# Tuning a minibinder against a bacterial metallo-endopeptidase

The target was a bacterial metallo-endopeptidase of the ImmA/IrrE family, or possibly one domain of it.

Target sequence: MNNYETLLAEYDGTLTIAEEKMINSGLYCDGCIWINSQLTASQKACILAEEIGHDKTSVGNILEQRNLNNAKQEHKAHVWAYNRLLSVDQIIDAASKGYTETWDMAEYLDVDEQFLKDFLIYQGILDISL

The binder was a 70-residue helical miniprotein.

Starting sequence: SEEERRILLRELKRLMALYIAKLKRMGKTQEERFEYLSEAIKKYEEISMTSGSVEEALRRLRRYFRGLMS

Folding the sequences together gives this model.
Amino acid sequence: MNNYETLLAEYDGTLTIAEEKMINSGLYCDGCIWINSQLTASQKACILAEEIGHDKTSVGNILEQRNLNNAKQEHKAHVWAYNRLLSVDQIIDAASKGYTETWDMAEYLDVDEQFLKDFLIYQGILDISL
Amino acid sequence: SEEERRILLRELKRLMALYIAKLKRMGKTQEERFEYLSEAIKKYEEISMTSGSVEEALRRLRRYFRGLMS
């Protein structure tokens, strides 16, 4: 199973997850997740992990407090998604197999390329200035 | 437009949080709330696609949710 299918199977019955044709990549609200059906499977995996991250890192029901700390809450959801989909060991393994560009490493790891870049920056492996 | 989409999405999330609170006070189940929220999301997308500016989209979005809350 790919990353997206694995996440769907894990959270079936815990969260309400649907695919819709939509403008935004995904939305989380009140234990419900909507994923843009037009995305690639690796893109959907990353977006779904971020939306689950919002559920996992939320502390309550009212989103008004989330708005006051929006950047911090977005960061927490991203970090949850990073840790769910990627590890430094996976990066090392992919590189040892010759997947050394971000585009081909992302394809090998079944993630969106921008998601991989953001992970590498988060881990201190990729320099923002490069 | 990325910044305009972010502004509008942030406002949508704020308005949906208020709407969710109302739906919970009315005793709606999670399945019922999912249906109401899905309808609201479809309206947001229509507003986003048919507005000529982010200011117009914000006004229309707020008006829509004001109607839902009354």
């Amino acid at each position: 199973m790919n990353n997206y299918e694995t996440l769907l199977a894990e959270y079936d019955g815990t969260l309400t997850i649907a695919e819709e044709k939509m403008i935004n990549s995904g939305l989380y609200c009140d234990g419900c997740i909507w994923i843009n059906s037009q995305l690639t499977a690796s893109q959907k995996a990353c977006i779904l992990a971020e939306e689950i991250g919002h559920d996992k890192t939320s502390v309550g029901n009212i989103l008004e407090q989330r708005n006051l700390n929006n950047a911090k809450q977005e960061h927490k959801a991203h970090v949850w998604a990073y840790n769910r989909l990627l590890s430094v060991d996976q990066i090392i393994d992919a590189a040892s197999k010759g997947y050394t560009e971000t585009w081909d490493m992302a394809e090998y790891l079944d993630v969106d390329e921008q998601f991989l870049k953001d992970f590498l920056i988060y881990q201190g492996i990729l320099d923002i200035s490069l | 437009s990325e910044e305009e989409r972010r502004i509008l999405l942030r406002e949508l999330k704020r308005l949906m949080a208020l709407y969710i609170a109302k739906l919970k006070r009315m005793g709606k189940t999670q399945e019922e709330r999912f249906e109401y929220l899905s309808e609201a999301i479809k309206k947001y997308e229509e507003i986003s696609m048919t507005s000529g500016s982010v200011e117009e989209a914000l006004r229309r979005l707020r008006r829509y949710f004001r109607g839902l809350m009354s």

The site lay across target strands carrying Thr16, Ala18, Leu27, Cys29, Cys32 and Trp34. Loops added Met22, Ile23, Asn24 and Asp30, while helices contributed Arg66 and Glu74. The binder faced this surface with its first two helices.

All structures and binding outcomes here were computed, and none was measured. Each round tried one mutation on the baseline, meaning the best design up to that point.

## Round 1: Leu12Tyr

Leu12, in the binder's first helix, only grazed target Leu27. Replacing it with tyrosine decreased predicted affinity, and the starting design remained the baseline. The mutant could not be placed confidently on the target. A bulkier side chain may fit poorly here, although so faint a contact explains little.

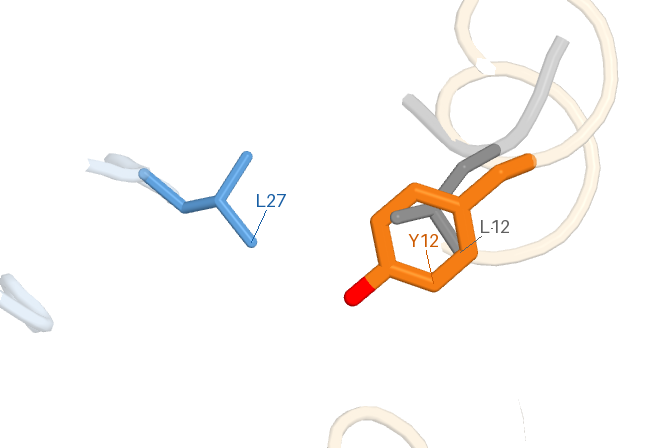
Leu12Tyr beside target Leu27, with the old side chain in gray, the new one in orange and the target's residues in blue. In every panel, a dashed line is a polar contact in that particular model; the description keeps to bonds found in a majority of the models.

## Round 2: Phe34Met

In the second helix, Phe34 rested against target Thr16, Ala18, Cys32 and Trp34. Methionine in its place was predicted to be advantageous, and Phe34Met entered the baseline. It touched the same four residues, so the gain may reflect a slimmer side chain settling more easily against the strands.

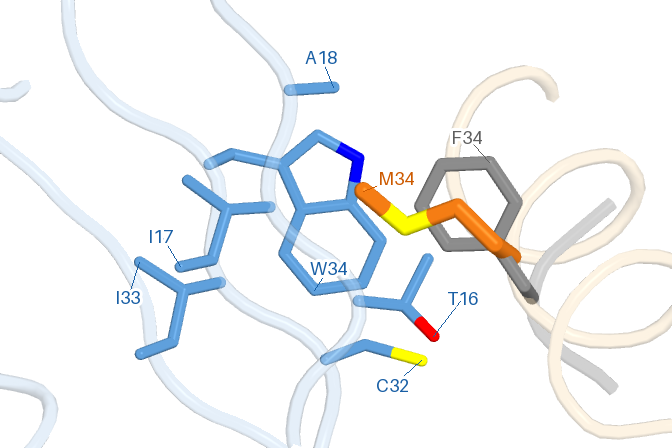
Phe34Met with target Thr16, Ala18, Cys32 and Trp34.

## Round 3: Ser48Val

Ser48, farther along the second helix, had no consistent partner on the target. With valine there, computed binding stayed about level, and serine was kept. Valine did reach target Ile23, but this extra hydrophobic contact apparently added little.

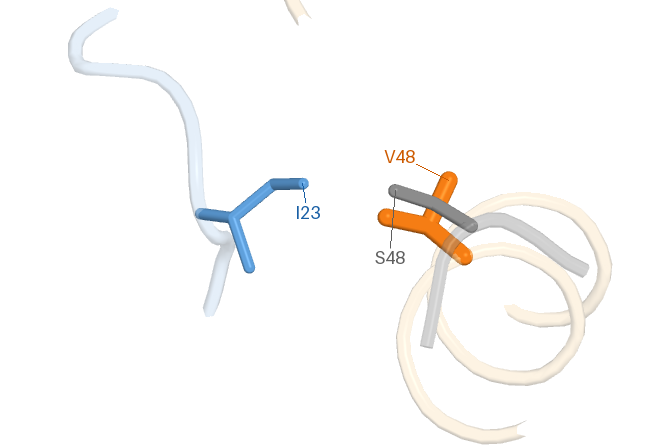
Ser48Val near target Ile23.

## Round 4: Ser38Leu

Ser38 in the second helix formed a hydrogen bond with target Trp34. Mutating it to leucine was predicted to be harmful, so the baseline stood. Leucine lay against target Glu20, and binder Met34 picked up target Ile17. These contacts probably failed to repay the lost hydrogen bond, which leucine's side chain cannot make.

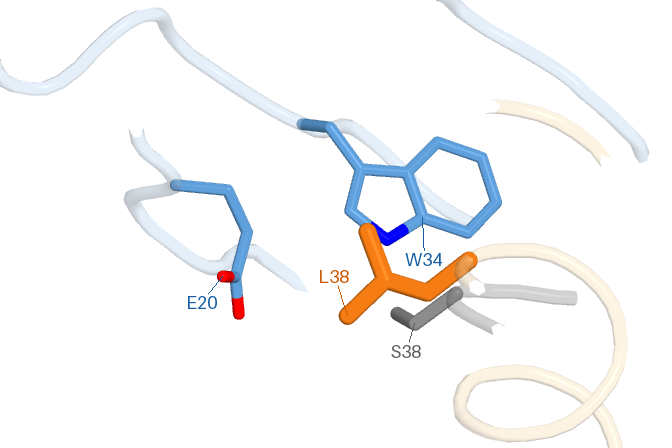
Ser38Leu with target Glu20 and Trp34.

## Round 5: Ile41Leu

Ile41, also in the second helix, sat against target Leu27 and Trp34. Its isomer leucine was predicted to be tolerated, with no clear gain, and was not adopted. Leucine touched only Trp34, while binder Lys13 and Met16 took up contact with target Leu27, perhaps making up the difference.

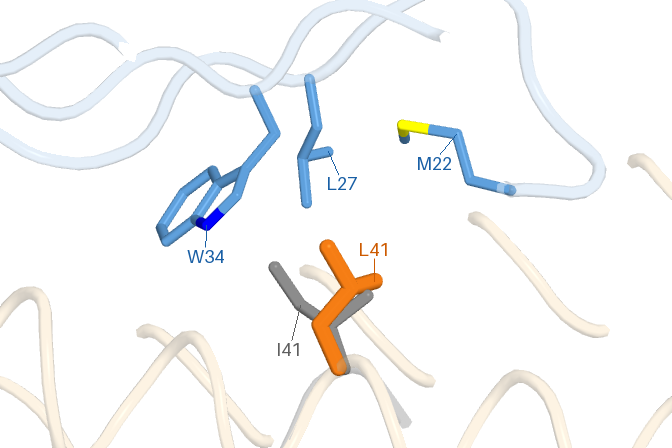
Ile41Leu with target Met22, Leu27 and Trp34.

## Round 6: Lys13Arg

Lys13 in the first helix had formed a salt bridge with target Glu74 in the starting design, but in the baseline it only brushed Glu74 and Leu27. Computed binding went down with arginine, so lysine stayed. Arginine did make a salt bridge with Glu74, which leaves the loss unexplained by the contacts.

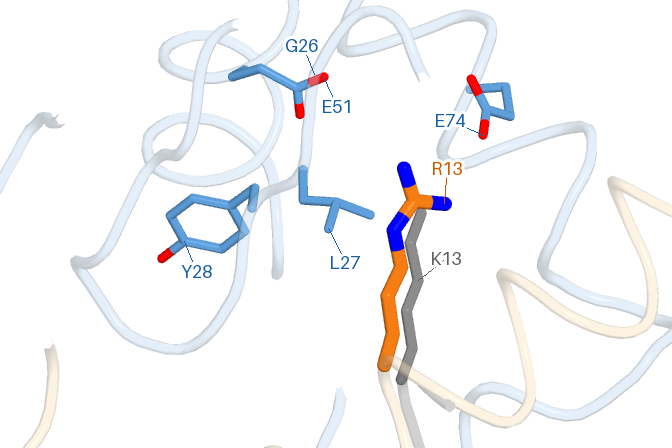
Lys13Arg among target Leu27, Tyr28, Glu51 and Glu74.

## Round 7: Glu45Lys

Glu45 in the second helix leaned on target Met22 and Ile23 and hydrogen-bonded to the Ile23 backbone. Reversing its charge with lysine left predicted affinity essentially unchanged, and glutamate was retained.

Lysine kept only the packing against Ile23. Elsewhere, binder Lys13 and Met16 gained contact with target Leu27, and binder Met34 with target Ile17. These may have compensated, and the sign of the charge at position 45 seemed not to be decisive.

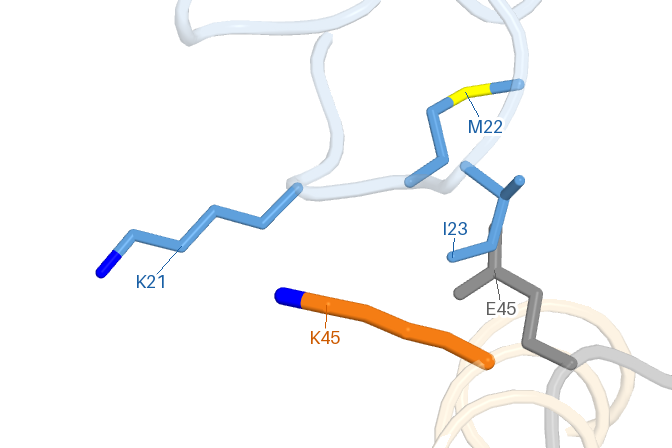
Glu45Lys beside target Lys21, Met22 and Ile23.

## Round 8: Met34Asp

Binder Met34, lying across target Thr16, Ala18, Cys32 and Trp34, was changed to aspartate. Predicted affinity decreased sharply, and the mutation was dropped. No reliable bound arrangement emerged. A likely reason is the cost of pulling a charged carboxylate out of water and onto a largely nonpolar patch.

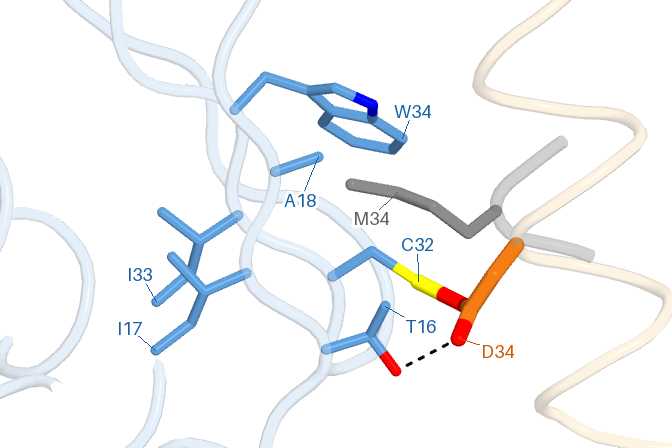
Met34Asp with target Thr16, Ala18, Cys32 and Trp34.

## Round 9: Arg33Trp

Arg33 in the second helix made a salt bridge with target Asp30. The tryptophan variant was less likely to bind, by the model, and was set aside.

Tryptophan met target Cys32, but the salt bridge was gone. Binder Ile20 also lost target Cys29, and binder Gln30 lost a hydrogen bond to the backbone of target Gly31. The large ring may have disturbed its neighbors as well as removing a useful charge.

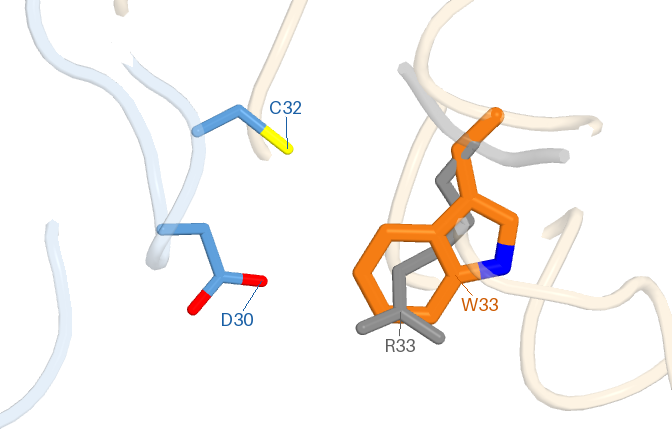
Arg33Trp with target Asp30 and Cys32.

## Round 10: Lys24Met

From the first helix, Lys24 also paired with target Asp30. Methionine, similar in shape but uncharged, was predicted to be damaging, so the baseline kept lysine. The modelled complex was too uncertain to read contacts from, but losing the salt bridge is the simplest interpretation.

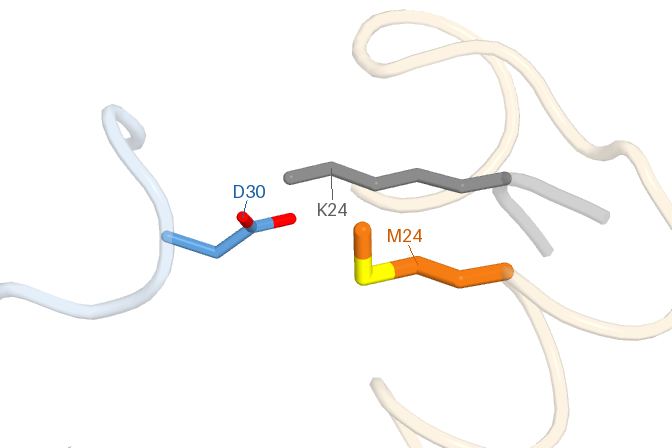
Lys24Met opposite target Asp30.

## Round 11: Arg14Tyr

Arg14 in the first helix lay against target Arg66, putting two positive charges close together. When it became tyrosine, computed binding fell, and arginine stayed. There was no trustworthy placement of the mutant to show why. Arginines can stack despite their charge, so the original pairing may have been useful.

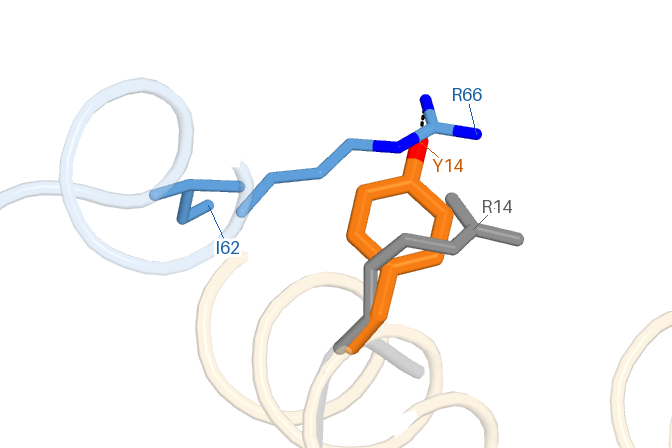
Arg14Tyr near target Ile62 and Arg66.

## Round 12: Glu31Gln

Glu31, early in the second helix, made only glancing contact with target Thr16. Its neutral counterpart glutamine was predicted to be harmless but no real help, and the baseline was unchanged. The contact remained marginal, suggesting that this charge contributed little.

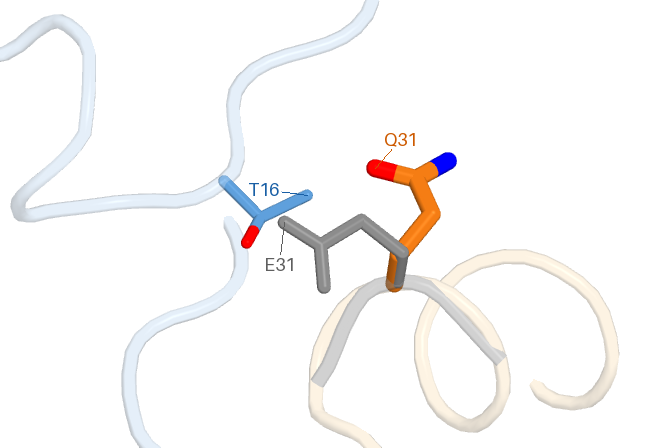
Glu31Gln near target Thr16.

## Round 13: Leu12Arg

Binder Leu12, just within reach of target Leu27, was this time replaced by arginine. The model rated the variant far less likely to bind, and it was discarded. As with tyrosine, no dependable complex formed. A side chain that is both longer and charged may be especially hard to accommodate here.

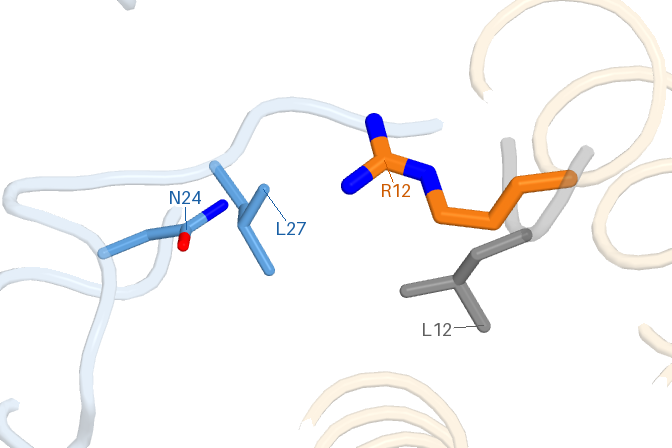
Leu12Arg with target Asn24 and Leu27.

## Round 14: Leu37Val

Leu37 in the second helix pressed against target Trp34. Shortening it to valine lowered predicted affinity, so leucine remained. Valine still touched Trp34, but it may have covered the ring less fully, and its branched beta carbon is generally less comfortable in a helix.

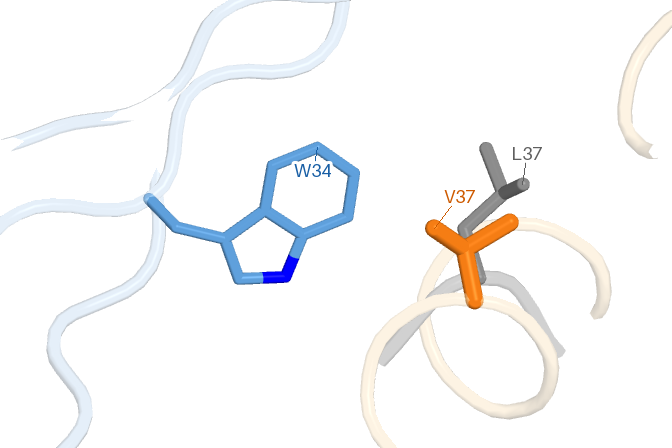
Leu37Val against target Trp34.

## Round 15: Leu12Phe

Phenylalanine was tried in place of binder Leu12, which skimmed target Leu27. The mutation was predicted to be harmful and was not carried forward. Its contact with Leu27 was just as faint, offering no direct explanation. Since tyrosine, arginine and phenylalanine are all larger than leucine, space may be limited, perhaps within the binder's own fold.

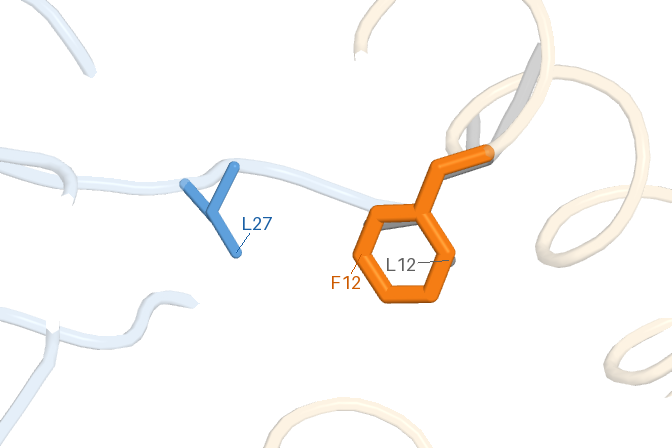
Leu12Phe beside target Leu27.

## Round 16: Glu45Asp

Binder Glu45, which touched target Met22 and Ile23 and hydrogen-bonded to the Ile23 backbone, was shortened by one carbon to aspartate. Computed binding went up by a large margin, and Glu45Asp joined Phe34Met in the baseline.

Aspartate made the same contacts, so no new partner accounted for the gain. It may hold the backbone hydrogen bond with better geometry and less flexibility. A preference for a short side chain would also fit the similar showing of glutamate and lysine, which are both longer.

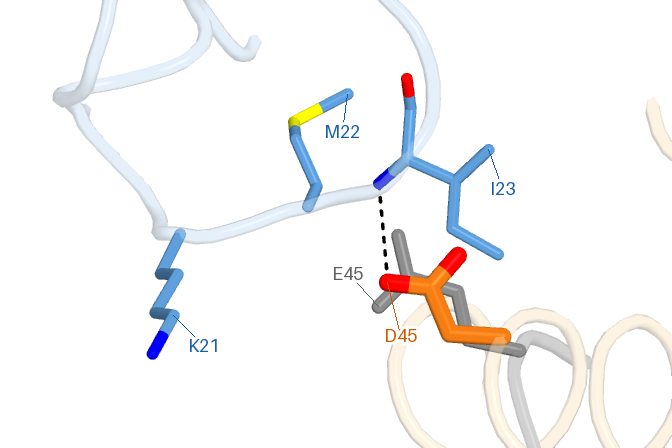
Glu45Asp beside target Lys21, Met22 and Ile23.

## Round 17: Met34His

In this baseline, binder Met34 contacted target Thr16, Ile17, Ala18, Cys32 and Trp34. Changing it to histidine increased predicted affinity, and the mutation was kept.

Histidine still packed against Thr16, Cys32 and Trp34, and it added hydrogen bonds to Trp34 and the backbone of target Ile33. Binder Gln30 also gained a hydrogen bond to the backbone of target Thr14 and contact with target Gly31. Histidine's compact, usually neutral ring probably combined packing with polar bonds that phenylalanine and methionine had not made, without the cost of aspartate's charge.

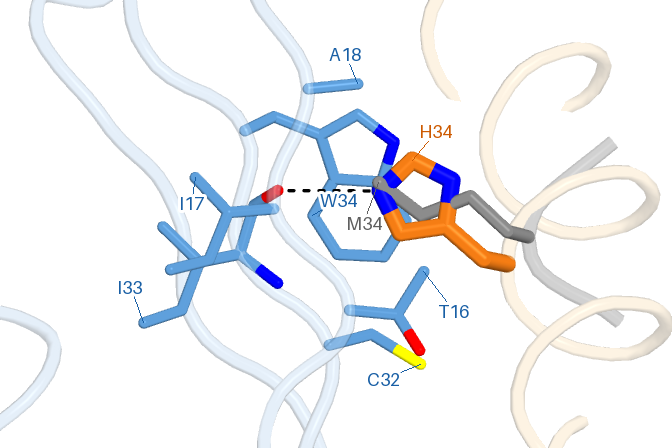
Met34His with target Thr16, Cys32, Ile33 and Trp34.

## The best design

The round 17 design was the best overall. It differed from the start by Phe34His and Glu45Asp, and its predicted binding was far better, with a confidently modelled interface.

Final sequence: SEEERRILLRELKRLMALYIAKLKRMGKTQEERHEYLSEAIKKYDEISMTSGSVEEALRRLRRYFRGLMS

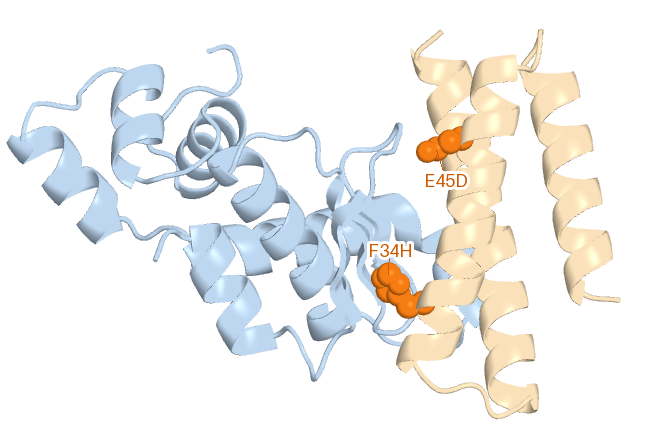
The final complex, with the target in pale blue, the binder in pale orange and the changed side chains, His34 and Asp45, as orange spheres.

## What this target wants from a binder

The predictions favored a hydrophobic center flanked by well-placed polar groups. Binder Met16, Ile20, Leu37 and Ile41 covered the patch formed by target Leu27, Cys29 and Trp34. Position 37 preferred leucine to valine, while position 41 accepted either isoleucine or leucine.

Around that center, the model favored compact hydrogen-bonding side chains: histidine at 34 for the target's Ile33 backbone and Trp34, serine at 38 for Trp34, and aspartate at 45 for the Ile23 backbone. Binder Gln30 added further backbone bonds. Lysine was preferred at 13 and 24, opposite target Glu74 and Asp30. Arginine also fared better than the aromatic replacements tried at 14 and 33, although Arg33 was not among the final contacts.

The predictions argued against larger residues at 12, a negative charge at 34, and trading a hydrogen bond or salt bridge for hydrophobic bulk at 24, 33 or 38. The mutations at 31 and 48 made little difference. An added contact alone was a poor guide to computed binding, and the largest predicted gain came from shortening a side chain that already had its partners.